# Shaping an antibody against ISG20L2

The target is the exonuclease domain of human ISG20L2: PRKMVAIDCEMVGTGPKGHVSSLARCSIVNYNGDVLYDEYILPPCHIVDYRTRWSGIRKQHMVNATPFKIARGQILKILTGKIVVGHAIHNDFKALQYFHPKSLTRDTSHIPPLNRKADCPENATMSLKHLTKKLLNRDIQVGKSGHSSVEDAQATMELYKLVEVEWEEHLARNPP

The starting binder is an antibody Fv with a heavy chain (HC) and a light chain (LC): VH: QVQLVQSGAEVKKPGASVKVSCKASGYTFTDYYMHWVRQAPGQGLEWVGWIDPDSGGTFYAQKFEGRVTMTRDTSISTAYMELSRLRSDDTAVYYCARGDYSWGYEFDLWGRGTLVTVSS VL: QAVLTQPPSVSGAPGQRVTISCTGSSSNIGAGYDVHWYQQLPGTAPKLLIYDNSNRPSGVPDRFSGSKSGTSASLAITGLQAEDEADYYCQSYDYSLEAWVFGGGTQLTVL

Predicted starting complex, target first:
């Protein structure tokens, strides 16, 4: 079978008033949930807002963080040729300035069968936290110091597995 | 109506710079990547780079790195491409083209092009 | 030198079928990136003709069709008409170059 990974990223605020989202952490796990990559990443722009409540990123994490250009190269080598699973994954790709083939992309925020299993409207955009609680009986993003991108990537992979057979067959019949 | 309106033709000498504009109307400017593509007379299409109007982030084809600057002004829904240290082989029609923001792959809307002529 | 290879020209009589090939590599079409086709009438900007290998935008007649296999793609035009005389470009993304790449273009002549 084709290799599959899940990705999750944490962003900080850059640009005017900190409104631009810039990559500051990226975690990638394999099909079994083993960590393939987990690095803090130094944005190429001045950080205006660490967004710590959600990102978990603090100033000390940036001291030895991998510069964006280097981290991006490492990440893209891992993603190339693989099915990549994420939640609202276009935000992750945008932060990476990266284009992945549509046919190899899986977005758990836009999979109607997954929403159906969670008793949610098929076309609603549901949070990763909500889907994880409903379908895996697990609480994620619980810590007071922000999200863990490793935890979130692992949850994303587990959620995809719940609908993998159905969704892969659907995509084979209905190429994107 | 959905359209991209580009600035008029330019004639420049080698070594100069040119700045071409592309004004979007009829759609949300910040929802779509803006690409620049050029076409030398009698030749094919060549991708120059993109700008994300939302963030201002840019990415340039390696051939143009160091000579091209793409910017935008979201208050007037306008993208710009500036090419410096012009050479005669930069003579081309320069197009702006909209790419889908979520996937950014196909170019579904094109400007009419701006002819830039570089001659001594 | 274009990254994607197209024949420089093709021709056909009215009513006939023509095909235009687009050959890529393992870093673009072969990596799973979709192929898009543009029609450029003389003196005009390119216009999206086919996207995501085989989809037609609204307003494009069903006599235009596209397909992709392996590292190559093909544009087919059936029921050839005089107004189809144009240049045709294929396009994809190349992850090694990190660039949108075009074919060299194919000039279609209607005889």
């Amino acid at each position: 079978p084709r290799k599959m990974v899940a990705i999750d990223c944490e962003m900080v605020g850059t640009g005017p008033k900190g409104h631009v989202s810039s990559l500051a952490r990226c975690s990638i796990v394999n099909y079994n949930g083993d960590v393939l990559y987990d690095e803090y990443i130094l944005p190429p722009c001045h950080i205006v807002d660490y967004r710590t409540r959600w990102s978990g990123i603090r100033k000390q994490h940036m001291v030895n963080a991998t510069p964006f250009k280097i981290a991006r190269g490492q990440i893209l080598k891992i993603l190339t040729g693989k099915i990549v699973v994420g939640h609202a994954i276009h935000n992750d790709f945008k932060a990476l300035q990266y284009f992945h083939p549509k046919s190899l992309t899986r977005d758990t925020s836009h999979i109607p069968p997954l929403n159906r299993k969670a008793d949610c409207p098929e076309n609603a955009t549901m949070s990763l936290k909500h889907l994880t609680k409903k379908l895996l009986n697990r609480d994620i993003q619980v810590g007071k110091s922000g999200h863990s991108s490793v935890e979130d990537a692992q949850a994303t992979m587990e959620l995809y597995k719940l609908v993998e057979v159905e969704w892969e067959e659907h995509l084979a019949r209905n190429p994107p | 109506q959905v359209q991209l309106v580009q600035s008029g033709a330019e004639v420049k000498k080698p070594g100069a710079s040119v700045k071409v504009s592309c004004k979007a109307s009829g759609y949300t400017f910040t929802d779509y990547y803006m690409h620049w593509v050029r076409q030398a007379p009698g030749q094919g299409l060549e991708w120059v780079g993109w700008i994300d109007p939302d963030s201002g982030g840019t990415f340039y084809a390696q051939k143009f790195e160091g000579r091209v600057t793409m910017t935008r002004d979201t208050s007037i829904s306008t993208a710009y491409m500036e090419l410096s240290r012009l050479r005669s082989d930069d003579t081309a029609v320069y197009y702006c083209a909209r790419g889908d923001y979520s996937w950014g792959y196909e170019f579904d809307l094109w400007g009419r092009g701006t002819l830039v002529t570089v001659s001594s | 030198q274009a990254v994607l290879t197209q024949p420089p020209s093709v021709s056909g009589a009215p009513g006939q079928r023509v095909t235009i090939s687009c050959t890529g590599s393992s870093s673009n079409i072969g990596a799973g990136y979709d192929v898009h086709w543009y029609q450029q009438l003389p003196g005009t900007a390119p216009k999206l003709l086919i996207y995501d290998n085989s989809n037609r935008p609204s307003g494009v007649p069903d006599r235009f069709s596209g397909s992709k296999s392996g590292t190559s793609a093909s544009l087919a035009i059936t029921g050839l008409q005089a107004e189809d005389e144009a240049d045709y470009y294929c396009q994809s993304y190349d992850y090694s170059l990190e660039a949108w790449v075009f074919g060299g273009g194919t000039q279609l002549t209607v005889l």

The site centres on the target loop from Gln97 to Leu104, with neighbouring helices supplying Arg72, His90 and Lys94. Numbering runs sequentially along each chain, without an antibody scheme. All structures and binding outcomes here are computed by a model, not measured.

## The light-chain loops and CDR-H3

What happens when LC Tyr33 changes to Trp and LC Glu98 to Asp?

Predicted binding is far weaker, and the starting design remains the parent sequence. LC Tyr33 ordinarily lies against target Phe99, His100 and Pro101 and hydrogen-bonds to the Phe99 backbone, while LC Glu98 forms a salt bridge with target Arg72. A bulkier ring or shorter acid could spoil these contacts, but the model cannot place the variant reliably.

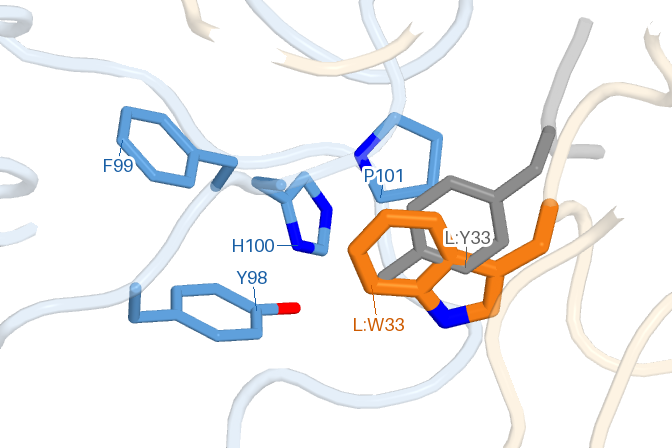
LC Tyr33 to Trp, with the old side chain gray, the new one orange and target Tyr98 through Pro101 blue. In every panel, a dashed line is a polar contact in that particular model; the text goes by what most predictions agree on, which may be fewer bonds.

How does the design fare with HC Glu65 to Gln and HC Trp103 to Tyr?

It ranks about the same, and neither edit is kept. HC position 65, in the framework, has no lasting target contact either way. HC Trp103 only grazes target Phe99 and Lys102, whereas the tyrosine makes a backbone hydrogen bond to Lys102, with no evident net benefit.

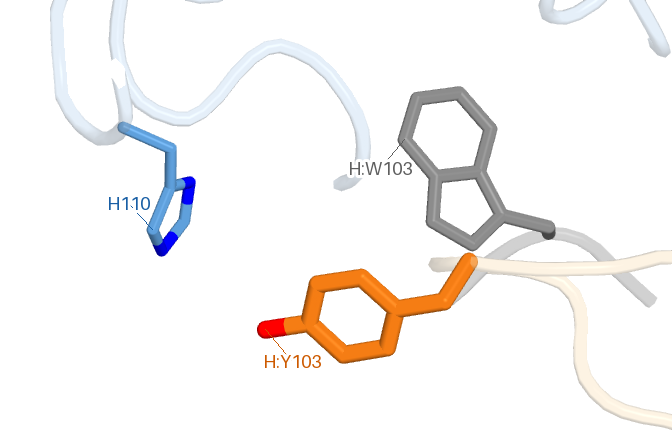
HC Trp103 to Tyr near target His110, with the old binder laid onto the new pose.

What about HC Gly57 to Thr, HC Trp103 to Tyr and LC Tyr95 to Phe?

Predicted binding is essentially unchanged, so the parent sequence stands. HC Thr57 reaches target Gln97, HC Tyr103 rests on target His90, and LC Phe95 keeps the contact with target Thr80. Target Lys94 gains packing from HC Tyr33 but loses its salt bridge to HC Asp54, so gains and losses may cancel.

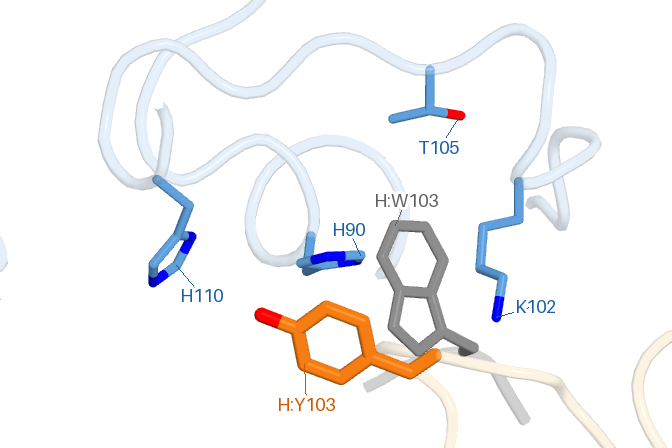
HC Trp103 to Tyr among target His90, Lys102, Thr105 and His110.

What follows from HC Tyr101 to Gln, LC Tyr33 to Leu and LC Asp52 to Gln?

The variant is far less likely to bind, by the model, and is dropped. In the parent sequence, HC Tyr101 packs against and hydrogen-bonds to target Lys94, LC Tyr33 holds the central loop, and LC Asp52 pairs with target Lys102. Removing the rings and the charge plausibly undermines these contacts, though no dependable structure emerges and no single edit can be blamed.

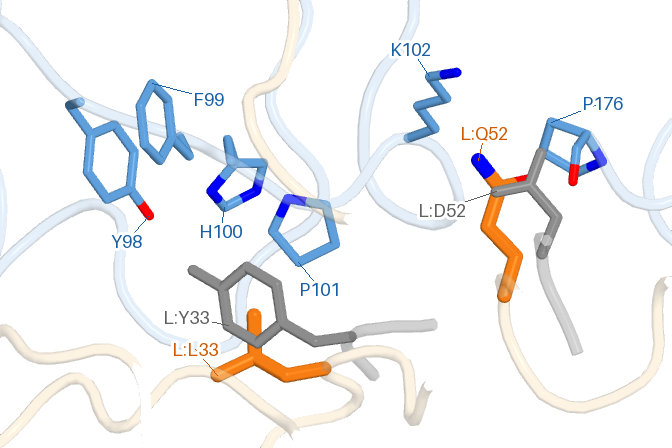
LC Tyr33 to Leu and LC Asp52 to Gln beside target Tyr98 through Lys102.

How do HC Thr28 to Ser, HC Trp103 to Tyr, LC His36 to Tyr and LC Tyr95 to Phe do together?

This design scores above the parent sequence and replaces it. Where tryptophan only brushes the target, HC Tyr103 makes a backbone hydrogen bond to target Lys102, hydrogen-bonds to Asp107 and His110, and leans on His110. Its hydroxyl seems suited to this polar patch. LC Phe95 still meets target Thr80, and the other edited positions make no stable contact. Since HC Tyr103 also appears in rounds without a gain, the credit belongs to the combination.

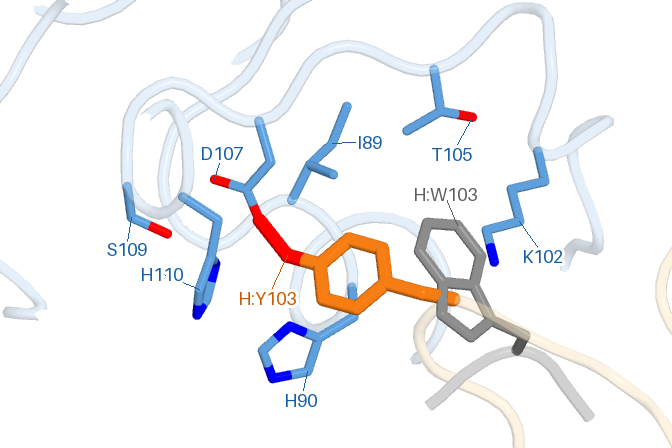
HC Trp103 to Tyr with target His90, Lys102, Asp107 and His110.

## The base of CDR-H3 and the rings around target Phe99

What comes of HC Ser28 to Thr, HC Gly99 to Glu and HC Asp100 to Gly?

The design ranks far worse and is discarded. None of these positions steadily touches the target in the parent sequence, and the variant's placement is uncertain, so contacts offer no explanation. Moving a glycine and a charge may distort CDR-H3.

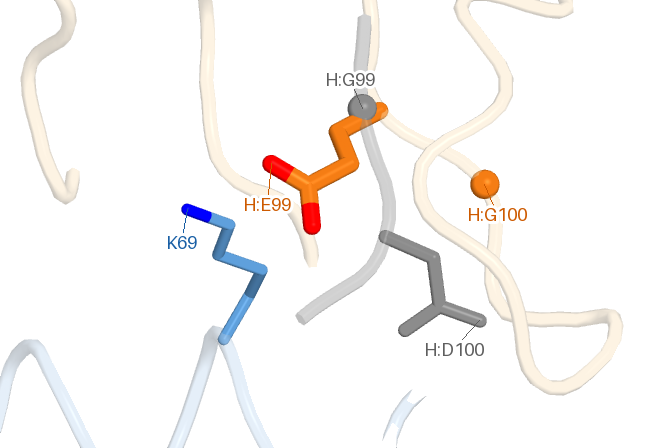
HC Gly99 to Glu and HC Asp100 to Gly with target Lys69, the old binder laid onto the new pose.

And HC Ser28 to Thr with HC Trp50 to Phe and HC Gly99 to His?

Predicted binding is much weaker, and the edits are left behind. HC Trp50 covers target Gln97 and Phe99, contacts that the smaller phenylalanine loses. The binder shifts, and HC Ser102 leaves target His90. HC positions 28 and 99 stay out of contact, but replacing the glycine could matter as much as shrinking the ring.

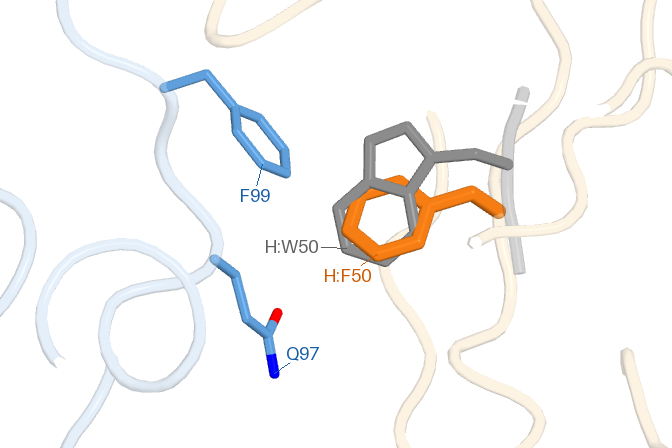
HC Trp50 to Phe next to target Gln97 and Phe99.

What does LC Tyr93 to Trp do alongside HC Ser28 to Thr?

The pair scores far below the parent sequence and is not kept. Either ring at LC position 93 touches target Phe99, HC Thr28 makes no contact, and HC Tyr105 even gains packing against target Lys102. The contacts do not explain the drop, although tryptophan may be too bulky here.

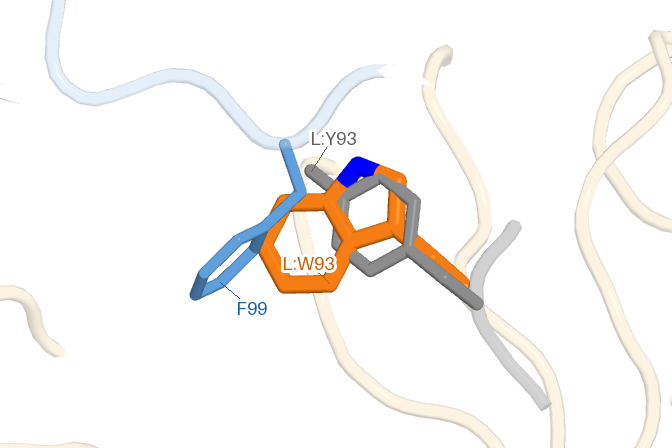
LC Tyr93 to Trp beside target Phe99.

## The light-chain rim

Where do HC Ser28 to Thr, LC Gly32 to Ala and LC Phe95 to Ile leave the design?

It ranks far worse, so the parent sequence stays. LC Ala32 trades glycine's backbone hydrogen bond to target Ser103 for packing against Pro101 and Leu104, and LC Ile95 meets target Tyr98 instead of Thr80. Elsewhere, HC Trp50 loses target Gln97, and HC Asp54 and Tyr101 lose their salt bridge and packing with target Lys94. These losses may outweigh new contacts from HC Tyr33 to target Lys94 and from HC Phe59 to target Arg72 and Gln97.

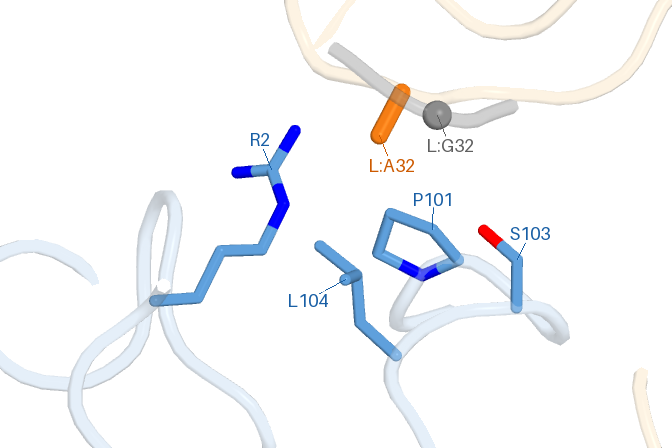
LC Gly32 to Ala with target Arg2, Pro101, Ser103 and Leu104.

What if LC Gly32 to Ala comes with HC Asp31 to Asn?

Predicted binding is stronger, and both edits enter the parent sequence. LC Ala32 again exchanges the bond to target Ser103 for contact with Pro101 and Leu104, nonpolar partners that suit a methyl group. HC position 31 has no steady contact before or after. Alanine offers the more visible explanation, but removing the HC charge may contribute.

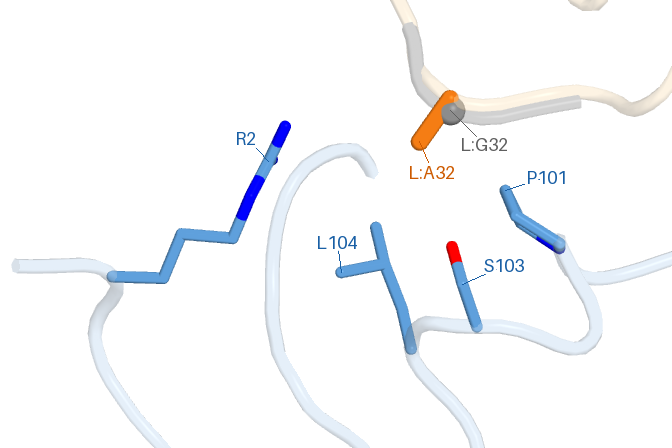
LC Gly32 to Ala beside target Pro101, Ser103 and Leu104.

How does LC Asn55 to Lys combine with LC Phe95 to Ile?

The design ranks slightly better and becomes the parent sequence. The branched, nonpolar LC Ile95 again switches from target Thr80 to Tyr98. LC Lys55 brings a positive charge close to target Lys102, where asparagine makes no stable contact. That should be unfavorable, so the new packing may be compensating, though this round cannot separate the edits.

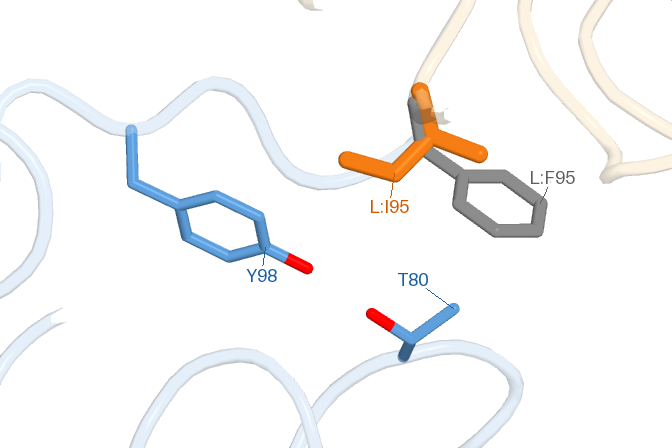
LC Phe95 to Ile with target Thr80 and Tyr98.

What is the effect of HC Ser28 to Thr, LC Asp34 to Glu and LC Ser54 to Asn?

The variant scores about level with the parent sequence and is not adopted. LC Asp34 only skims target Lys102, while the longer glutamate lies against Pro101 and Lys102 and hydrogen-bonds to the backbone of Lys102 and Ser103. HC Tyr103 gains packing with target His110, and the other edited positions stay out of contact. The cost of stripping water from the acid may offset its new bonds.

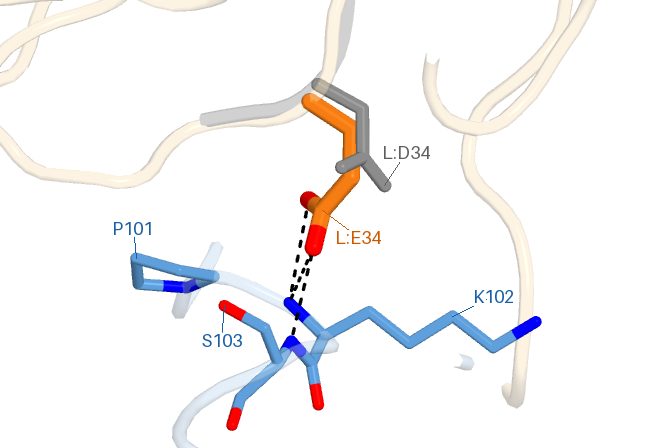
LC Asp34 to Glu near target Pro101, Lys102 and Ser103.

## The tyrosines beside target Phe99

What does LC Tyr93 to Ile do alone?

The design is about as likely to bind, by the model, and tyrosine stays. Isoleucine scarcely reaches target Phe99, and LC Tyr33 loses packing with target Phe99 and His100. Meanwhile HC Ser55 picks up target Val20, and HC Tyr103 picks up target Ile89 and Lys102, perhaps making up the difference.

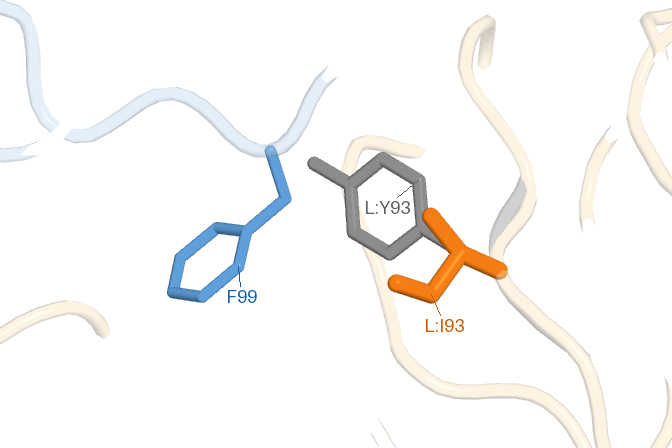
LC Tyr93 to Ile beside target Phe99.

And HC Tyr105 to Leu alone?

It ranks about the same and is not carried forward. Leucine preserves the packing against target Phe99 but lacks tyrosine's hydrogen bond to the His100 backbone, suggesting that bond is dispensable. HC Tyr33, Ser55 and Tyr101 gain contact with target Lys94, Val20 and Phe93 respectively, while HC Asp54 loses target Lys94 and HC Ser102 loses target His90.

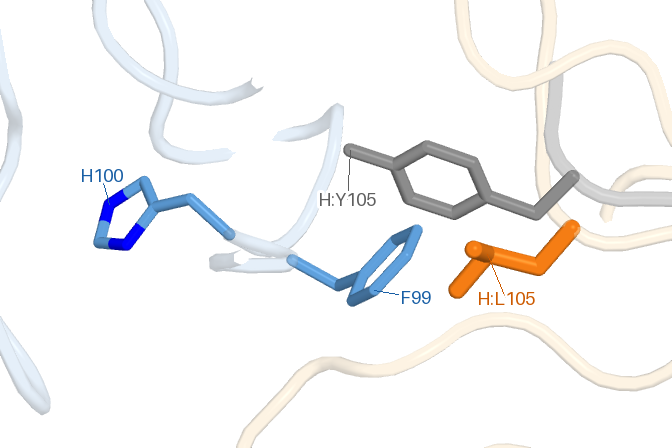
HC Tyr105 to Leu with target Phe99 and His100.

## The whole interface

The best design carries HC Thr28 to Ser, Asp31 to Asn and Trp103 to Tyr, with LC Gly32 to Ala, His36 to Tyr, Asn55 to Lys and Tyr95 to Ile. It ranks far better than the start, and its interface is predicted with confidence.

Its sequence is: VH: QVQLVQSGAEVKKPGASVKVSCKASGYSFTNYYMHWVRQAPGQGLEWVGWIDPDSGGTFYAQKFEGRVTMTRDTSISTAYMELSRLRSDDTAVYYCARGDYSYGYEFDLWGRGTLVTVSS VL: QAVLTQPPSVSGAPGQRVTISCTGSSSNIGAAYDVYWYQQLPGTAPKLLIYDNSKRPSGVPDRFSGSKSGTSASLAITGLQAEDEADYYCQSYDISLEAWVFGGGTQLTVL

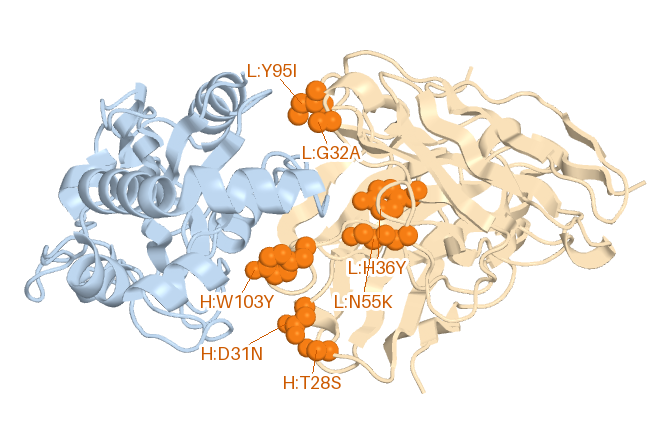
The final complex, with the target pale blue, the binder pale orange and side chains that differ from the start as orange spheres.

What does this target want from a binder?

The predictions favor a largely aromatic pocket around target Phe99, built from HC Tyr33, Trp50 and Tyr105 and LC Tyr33, Tyr93 and Trp100. Isoleucine at LC 93 or leucine at HC 105 is tolerated. Around the pocket, acids meet the target's bases: HC Asp54 with Lys94, LC Asp52 with Lys102, and LC Glu98 with Arg72.

At the rim, the favored combinations put tyrosine at HC 103 by target Lys102, a small nonpolar side chain at LC 32 against target Pro101 and Leu104, and a hydrophobic one at LC 95 against target Tyr98. Extra contacts alone do not ensure stronger predicted binding.

Although the evidence comes from combined edits, the predictions argue against enlarging LC Tyr93, shrinking HC Trp50, replacing LC Tyr33 or HC Gly99, or giving up HC Tyr101 and LC Asp52.